Q: The target is a PUA-like domain-containing protein from Bacillota: MIHELKTWSEYFHKLKTEEKTFEVRKNDRNFKVGDLLLLREYNPNTGYTNEVCWRKITYILDDPNFVKDGFVILGIKNAEVFF

The starting binder is a nanobody, numbered sequentially along its chain: QVQLVESGGGSVQPGESLRLSCQASGRLSDFFSMAWYRQAPGKQRELVARIFSFGTKIYGDSAWGRFTISRDNTRNTVYLQMTSLNVEDTAVYYCNGVRLLTPRSLNGQMYWGRGTQVTVSS

Co-folded model of the target and the binder:
């Protein structure tokens, strides 16, 4: 499964450098470990840029003791396994 | 300068077929993925089909096994073969390409064509 996700520029930069290795998202996409993310940079003033990165979901944290109801934390890594 | 140019759109009746073409200004092998998206009036742009450089194909729900993405490396062209068209397929169809800037980290840039109109009406 491939999920195309809007990513605000501040966070996108940190994803691009791999400083940020997780995503906090509404649990509205039926995310599964092994799914792929096409992360598209979005600037709130000008809209989508043309910058993207591909990542793979390696972990899902949805425990209500640690994650707000209706949300999920996705552990992600470089999608090298495409190849 | 990356350019993607769509052609083959037009008006057809329900049940008919169309083939869309997207010609890239560079080599298709320079693209990690090529895709077709569409946008109907009042709706969000949605994925129709994607083909990766390594040959894997992904189809959106709207395709329902009716559409086929393919590529012709000798013509630098990606195709969308659409069959069994219905009114809900009326949209502007956009060619999309992703080139990698950093292959190891899979960071890249996304490019769009200007779109080609497909209209299905009786």
């Amino acid at each position: 499964m491939i999920h195309e996700l809007k990513t605000w520029s501040e966070y996108f930069h940190k994803l691009k450098t791999e400083e940020k290795t997780f995503e906090v998202r509404k649990n509205d996409r039926n995310f599964k470990v092994g799914d792929l993310l096409l992360l598209r940079e979005y600037n709130p003033n000008t809209g989508y840029t043309n910058e993207v990165c591909w990542r793979k979901i390696t972990y899902i944290l949805d425990d209500p003791n640690f994650v707000k109801d209706g949300f999920v934390i996705l552990g992600i890594k470089n999608a090298e396994v495409f190849f | 300068q990356v350019q993607l140019v769509e052609s083959g759109g037009g008006s057809v009746q329900p049940g008919e077929s169309l083939r869309l073409s997207c010609q890239a200004s560079g080599r298709l092998s320079d693209f990690f993925s090529m895709a077709w998206y569409r946008q109907a009036p009042g709706k969000q742009r949605e994925l129709v089909a994607r083909i990766f450089s390594f040959g894997t194909k992904i189809y959106g729900d709207s395709a329902w096994g009716r559409f086929t993405i393919s590529r012709d490396n000798t013509r630098n062209t990606v195709y969308l073969q659409m069959t069994s068209l219905n009114v809900e397929d009326t949209a502007v169809y956009y060619c999309n390409g992703v080139r990698l800037l950093t292959p190891r980290s899979l960071n890249g840039q996304m490019y769009w064509g200007r779109g080609t109109q497909v209209t299905v009406s009786s």

How does it sit?

A: Its CDR3 pairs backbone to backbone with the target at Asn50, Val52 and Trp54. CDR1 and CDR2 meet target Ile2, Trp54, Phe82 and Phe83, while framework Tyr37 hydrogen-bonds to target Glu4. All structures and outcomes here are a model's estimates, not measurements.

Q: What about F32Y+Y111G? Phe32 rests on target Trp54 and Phe83; Tyr111 grazes target Asn50.

A: Binding is predicted to be worse. Tyr32 loses target Phe83, and Gly111 makes no steady contact. The hydroxyl may suit this hydrophobic patch poorly, though either mutation could be responsible.

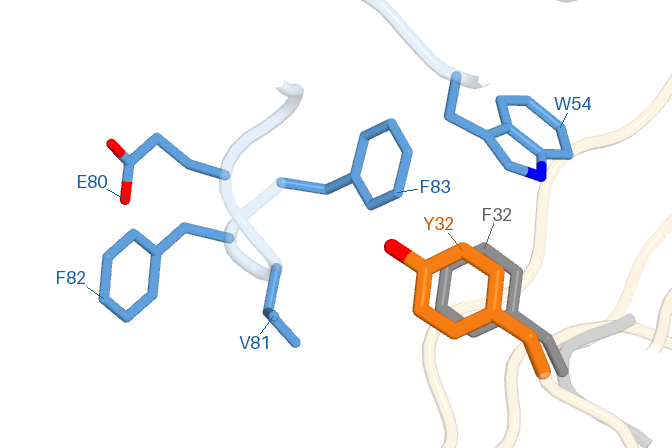
F32Y near target Trp54 and Phe83, with the old side chain gray, the new orange and the target blue. Each close-up shows one of several predicted models, with close polar atoms joined by dashes; the text follows the consensus of the predictions, so the two can differ.

Q: And F52Y+F54Y? Phe52 touches target Ile2 and Trp54, and Phe54 target Phe82 and Phe83.

A: This comes out far behind in the prediction. Tyr52 keeps its partners, but binder positions 54 and 32 both lose target Phe83. Burying hydroxyls here is probably costly.

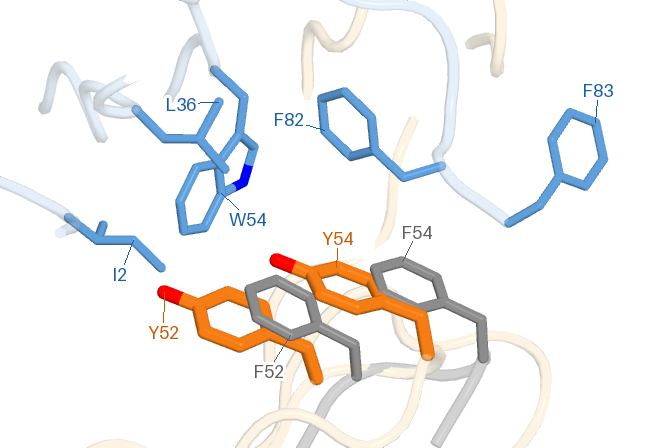
F52Y+F54Y near target Ile2, Trp54, Phe82 and Phe83.

Q: V98I+L106T+Q109R? Val98 brushes target Val52 and Trp54. Leu106 pairs with target Trp54 and touches Ala79 and Phe83; Gln109 meets target Asn50 and hydrogen-bonds to Glu51.

A: These are predicted to improve binding, making this the working design. Ile98 packs against target Leu38 and Trp54. Thr106 adds hydrogen bonds to target Arg55 and the Trp54 and Ala79 backbone, while Arg109 makes only glancing contact. Fuller packing and added hydrogen bonds plausibly share the credit.

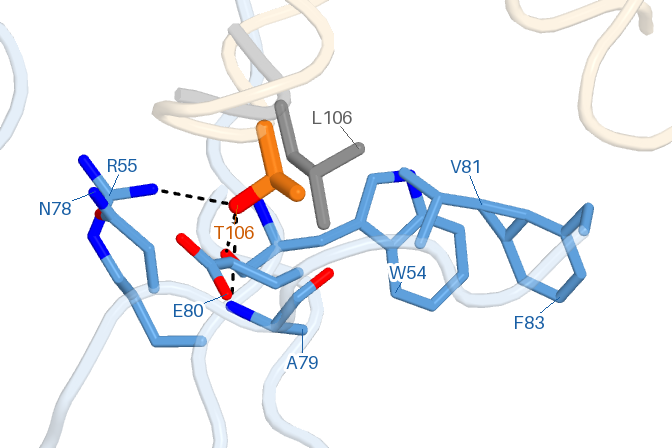
L106T near target Trp54, Arg55 and Ala79.

Q: N107R+G108A? Asn107 hydrogen-bonds to target Arg55 and the Lys16 backbone; Gly108 pairs with target Val52.

A: Predicted binding is far worse. Arg107 forms a salt bridge with target Glu51 but approaches positively charged Lys16, and binder residues 104–106 lose their backbone bonds to the target. Repulsion or the added methyl may displace the loop.

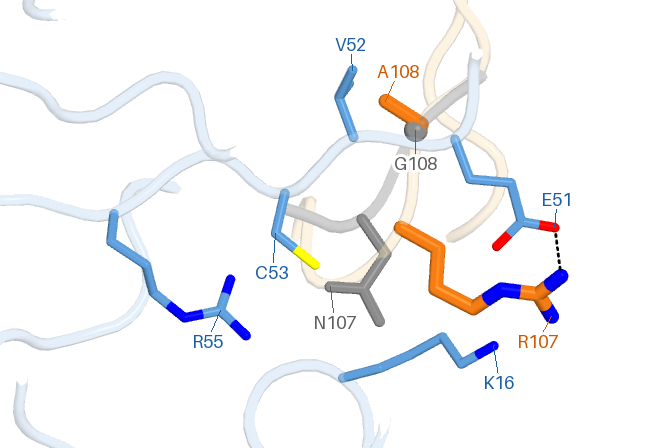
N107R+G108A near target Lys16, Glu51 and Val52.

Q: F54K+P103S+G108R? Phe54 now rests on target Phe83, Pro103 has no steady partner, and Gly108 contacts through its backbone.

A: The variant falls far behind in the prediction. Lys54 bonds to the target's Phe83 backbone and Arg108 forms a salt bridge with target Glu80, but the same loop bonds disappear. A side chain at 108 may disrupt the pairing.

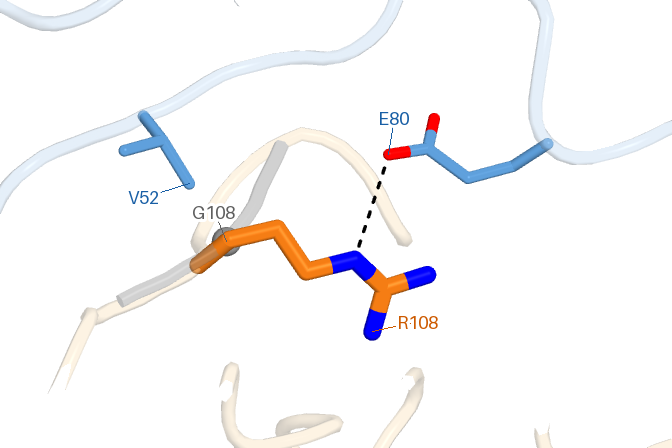
G108R near target Val52 and Glu80.

Q: What if G108R joins R50N? Binder Arg50 lies against target Trp54.

A: The pair is predicted to impair binding greatly. No reliable pose emerges, so contacts cannot explain it.

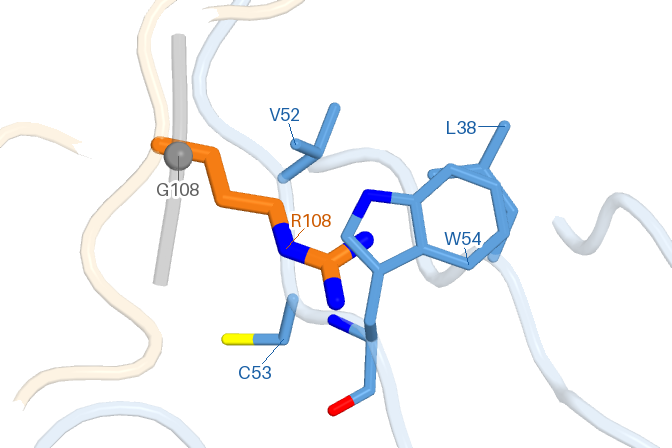
G108R, laid onto the earlier pose, near target Val52 and Trp54.

Q: I98V+G108Y? Ile98 touches target Leu38 and Trp54, and Gly108 target Val52.

A: It is predicted to bind far worse. Val98 loses target Leu38. Tyr108 packs against target Val52 and Trp54, yet residues 104–106 again come unpaired, suggesting that extra packing cannot compensate.

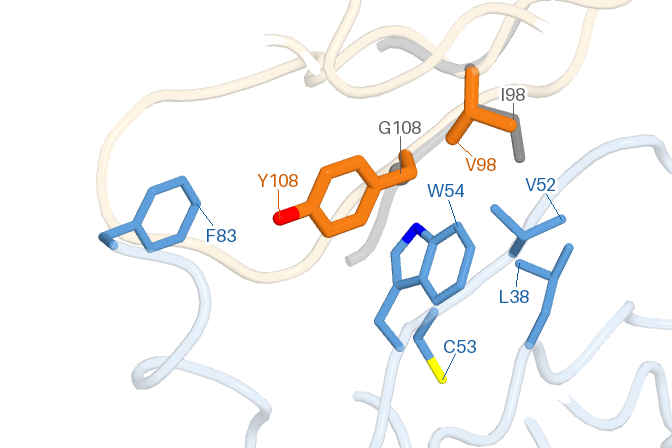
I98V+G108Y near target Leu38, Val52 and Trp54.

Q: F54Y+N107Y+M110T? The old residues touch target Phe83, Lys16 and Arg55, and Arg40, Asn50 and Val52, respectively.

A: The prediction puts this far behind. Tyr107 gains target Phe12, Glu51 and Cys53 but gives up Arg55. Tyr54 loses target Phe83, and the shorter Thr110 misses target Arg40. These losses may outweigh the gains.

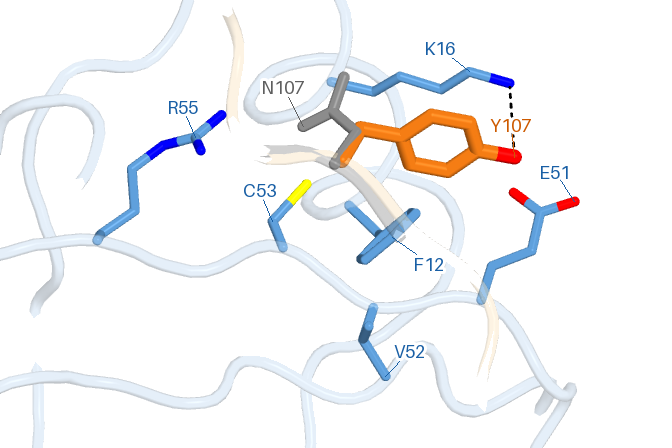
N107Y near target Phe12, Lys16, Glu51 and Cys53.

Q: F54Y+L100W+M110N? Leu100 only skims target Trp54; Phe54 and Met110 sit as before.

A: Predicted binding suffers greatly, and the model cannot place the binder confidently. Which mutation matters is unclear.

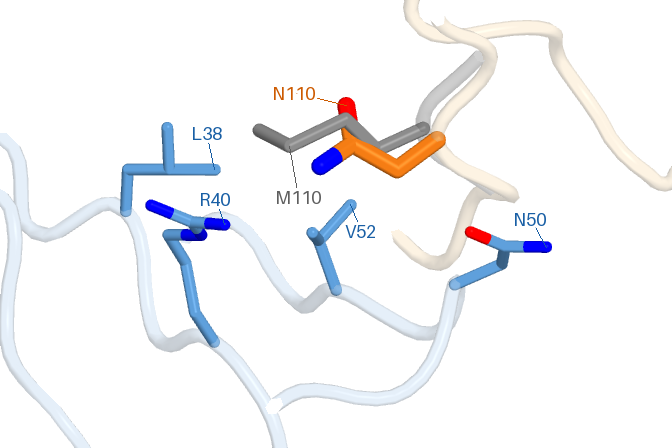
M110N near target Leu38, Arg40, Asn50 and Val52.

Q: F32I+L101Y? Phe32 lies on target Trp54 and Phe83, while Leu101 has no steady contact.

A: This comes out ahead in the prediction and becomes the working design. Ile32 shifts to target Phe82. Tyr101 hydrogen-bonds to target Glu51, which also forms a salt bridge with binder Arg109. Engaging that acid may offset the lost backbone bonds from binder residues 104 and 105.

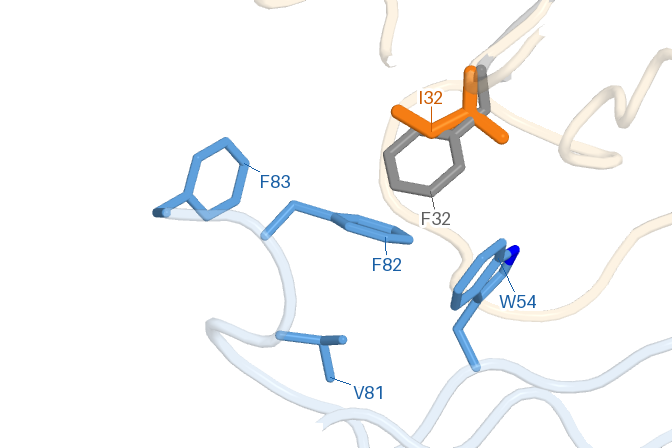
F32I near target Trp54, Phe82 and Phe83.

Q: G108D+M110V? These positions pair with target Val52 and Asn50, and Met110 also reaches target Arg40.

A: The variant is predicted to bind far worse, with no dependable pose. Changing both paired residues may disturb the strand, but that is conjecture.

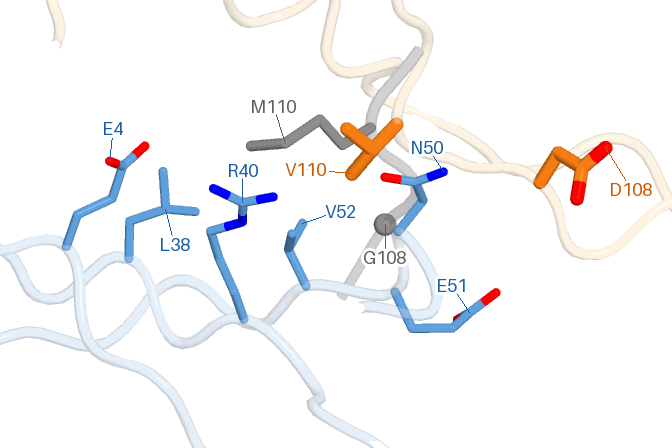
G108D+M110V, laid onto the earlier pose, near target Arg40, Asn50 and Val52.

Q: I98H+T106E? Ile98 covers target Leu38 and Trp54; Thr106 bonds to target Trp54 and Arg55.

A: A large loss of binding is predicted, again without a trustworthy pose. Histidine may be too polar for its site, or glutamate too long.

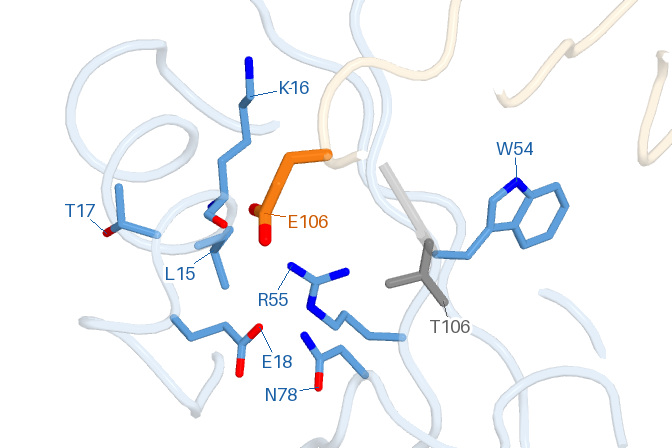
T106E, laid onto the earlier pose, near target Glu18, Trp54 and Arg55.

Q: I32R+R109Q? Ile32 touches target Phe82, and Arg109 bridges to target Glu51.

A: Together they are predicted to impair binding. Arg32 bonds to the target's Phe82 backbone, but Gln109 hardly reaches target Glu51, and binder Arg50 loses a salt bridge with target Glu4. Losing both charge pairs is a plausible cause.

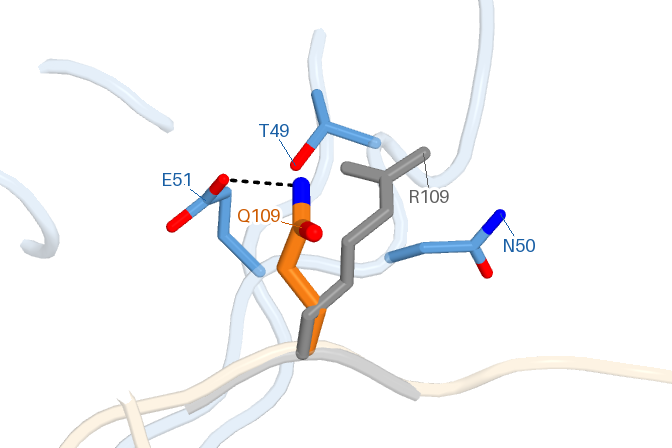
R109Q near target Asn50 and Glu51.

Q: F52L+P103R? Phe52 sits on target Ile2 and Trp54; Pro103 lacks a steady partner.

A: This is predicted to bind better and takes over as the working design. Leu52 touches target Ile2 and Phe82, while Arg103 just brushes target Phe83. Binder Ile32 gains target Trp54, and Thr106 bonds to target Asn78 and Ala79. The smaller leucine may let its neighbors settle, or removing proline may free the loop.

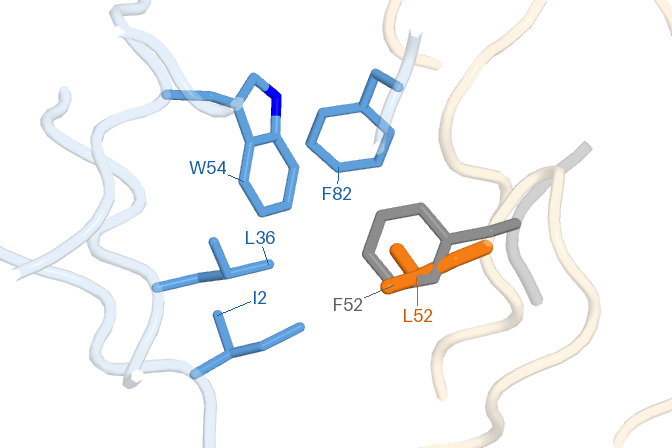
F52L near target Ile2, Trp54 and Phe82.

Q: I32F+T106L, restoring the originals? Ile32 touches target Trp54 and Phe82; Thr106 bonds to target Trp54, Arg55, Asn78 and Ala79.

A: The reversal comes out behind in the prediction. Phe32 trades target Phe82 for Phe83. Residues 104 and 105 regain their backbone bonds, but of threonine's hydrogen bonds Leu106 keeps only the backbone pairing with target Trp54. The missing hydroxyl probably contributes.

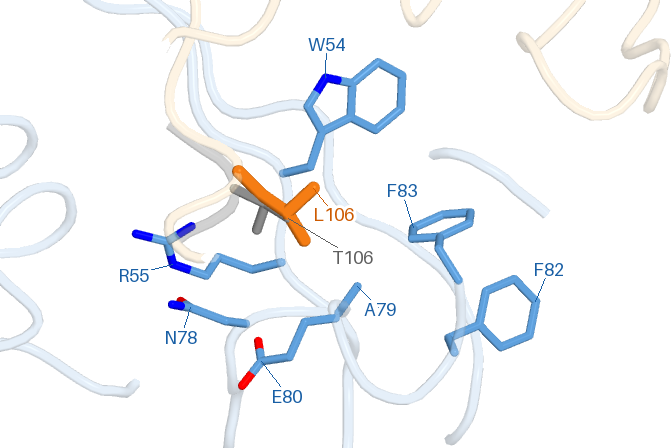
T106L near target Trp54, Arg55, Asn78 and Ala79.

Q: T106I+G108S? Thr106 has those same bonds, and Gly108 pairs with target Val52.

A: Predicted binding drops sharply. Ser108 stays paired, but Ile106 touches only target Asn78, and binder Asn107 loses its bonds to target Lys16 and Arg55. Either mutation could be dislodging the loop.

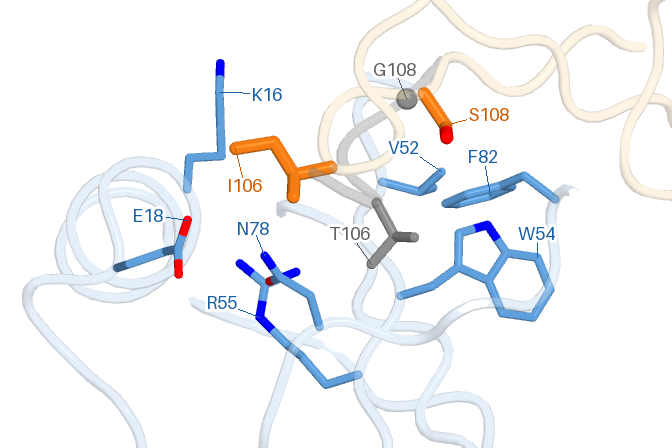
T106I+G108S near target Lys16, Val52, Arg55 and Asn78.

Q: Which design is best overall?

A: The one carrying F32I+F52L+V98I+L101Y+P103R+L106T+Q109R, predicted to bind far better than the start, with a confidently modelled interface: QVQLVESGGGSVQPGESLRLSCQASGRLSDFISMAWYRQAPGKQRELVARILSFGTKIYGDSAWGRFTISRDNTRNTVYLQMTSLNVEDTAVYYCNGIRLYTRRSTNGRMYWGRGTQVTVSS

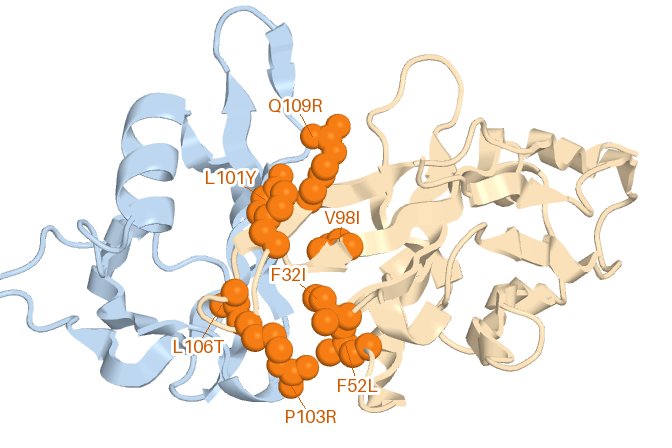
The final complex, target pale blue and binder pale orange, with changed side chains as orange spheres.

Q: What does this target want from a binder?

A: Mutations always came in groups, so individual roles are inferred. The predictions favor a CDR3 paired with target Asn50, Val52 and Trp54, with Gly108 free of a side chain, a long Met110, and small polar Thr106 and Asn107 bonding around target Arg55.

They also favor hydrophobic Ile32, Leu52, Phe54 and Ile98 over the target's Ile2, Leu38, Trp54 and Phe82 patch. Binder Tyr101 and Arg109 suit target Glu51, as Tyr37 and Arg50 suit target Glu4.

They disfavor tyrosine or charge in that hydrophobic patch, bulk at 107, shorter residues at 110, and every replacement tried for Gly108.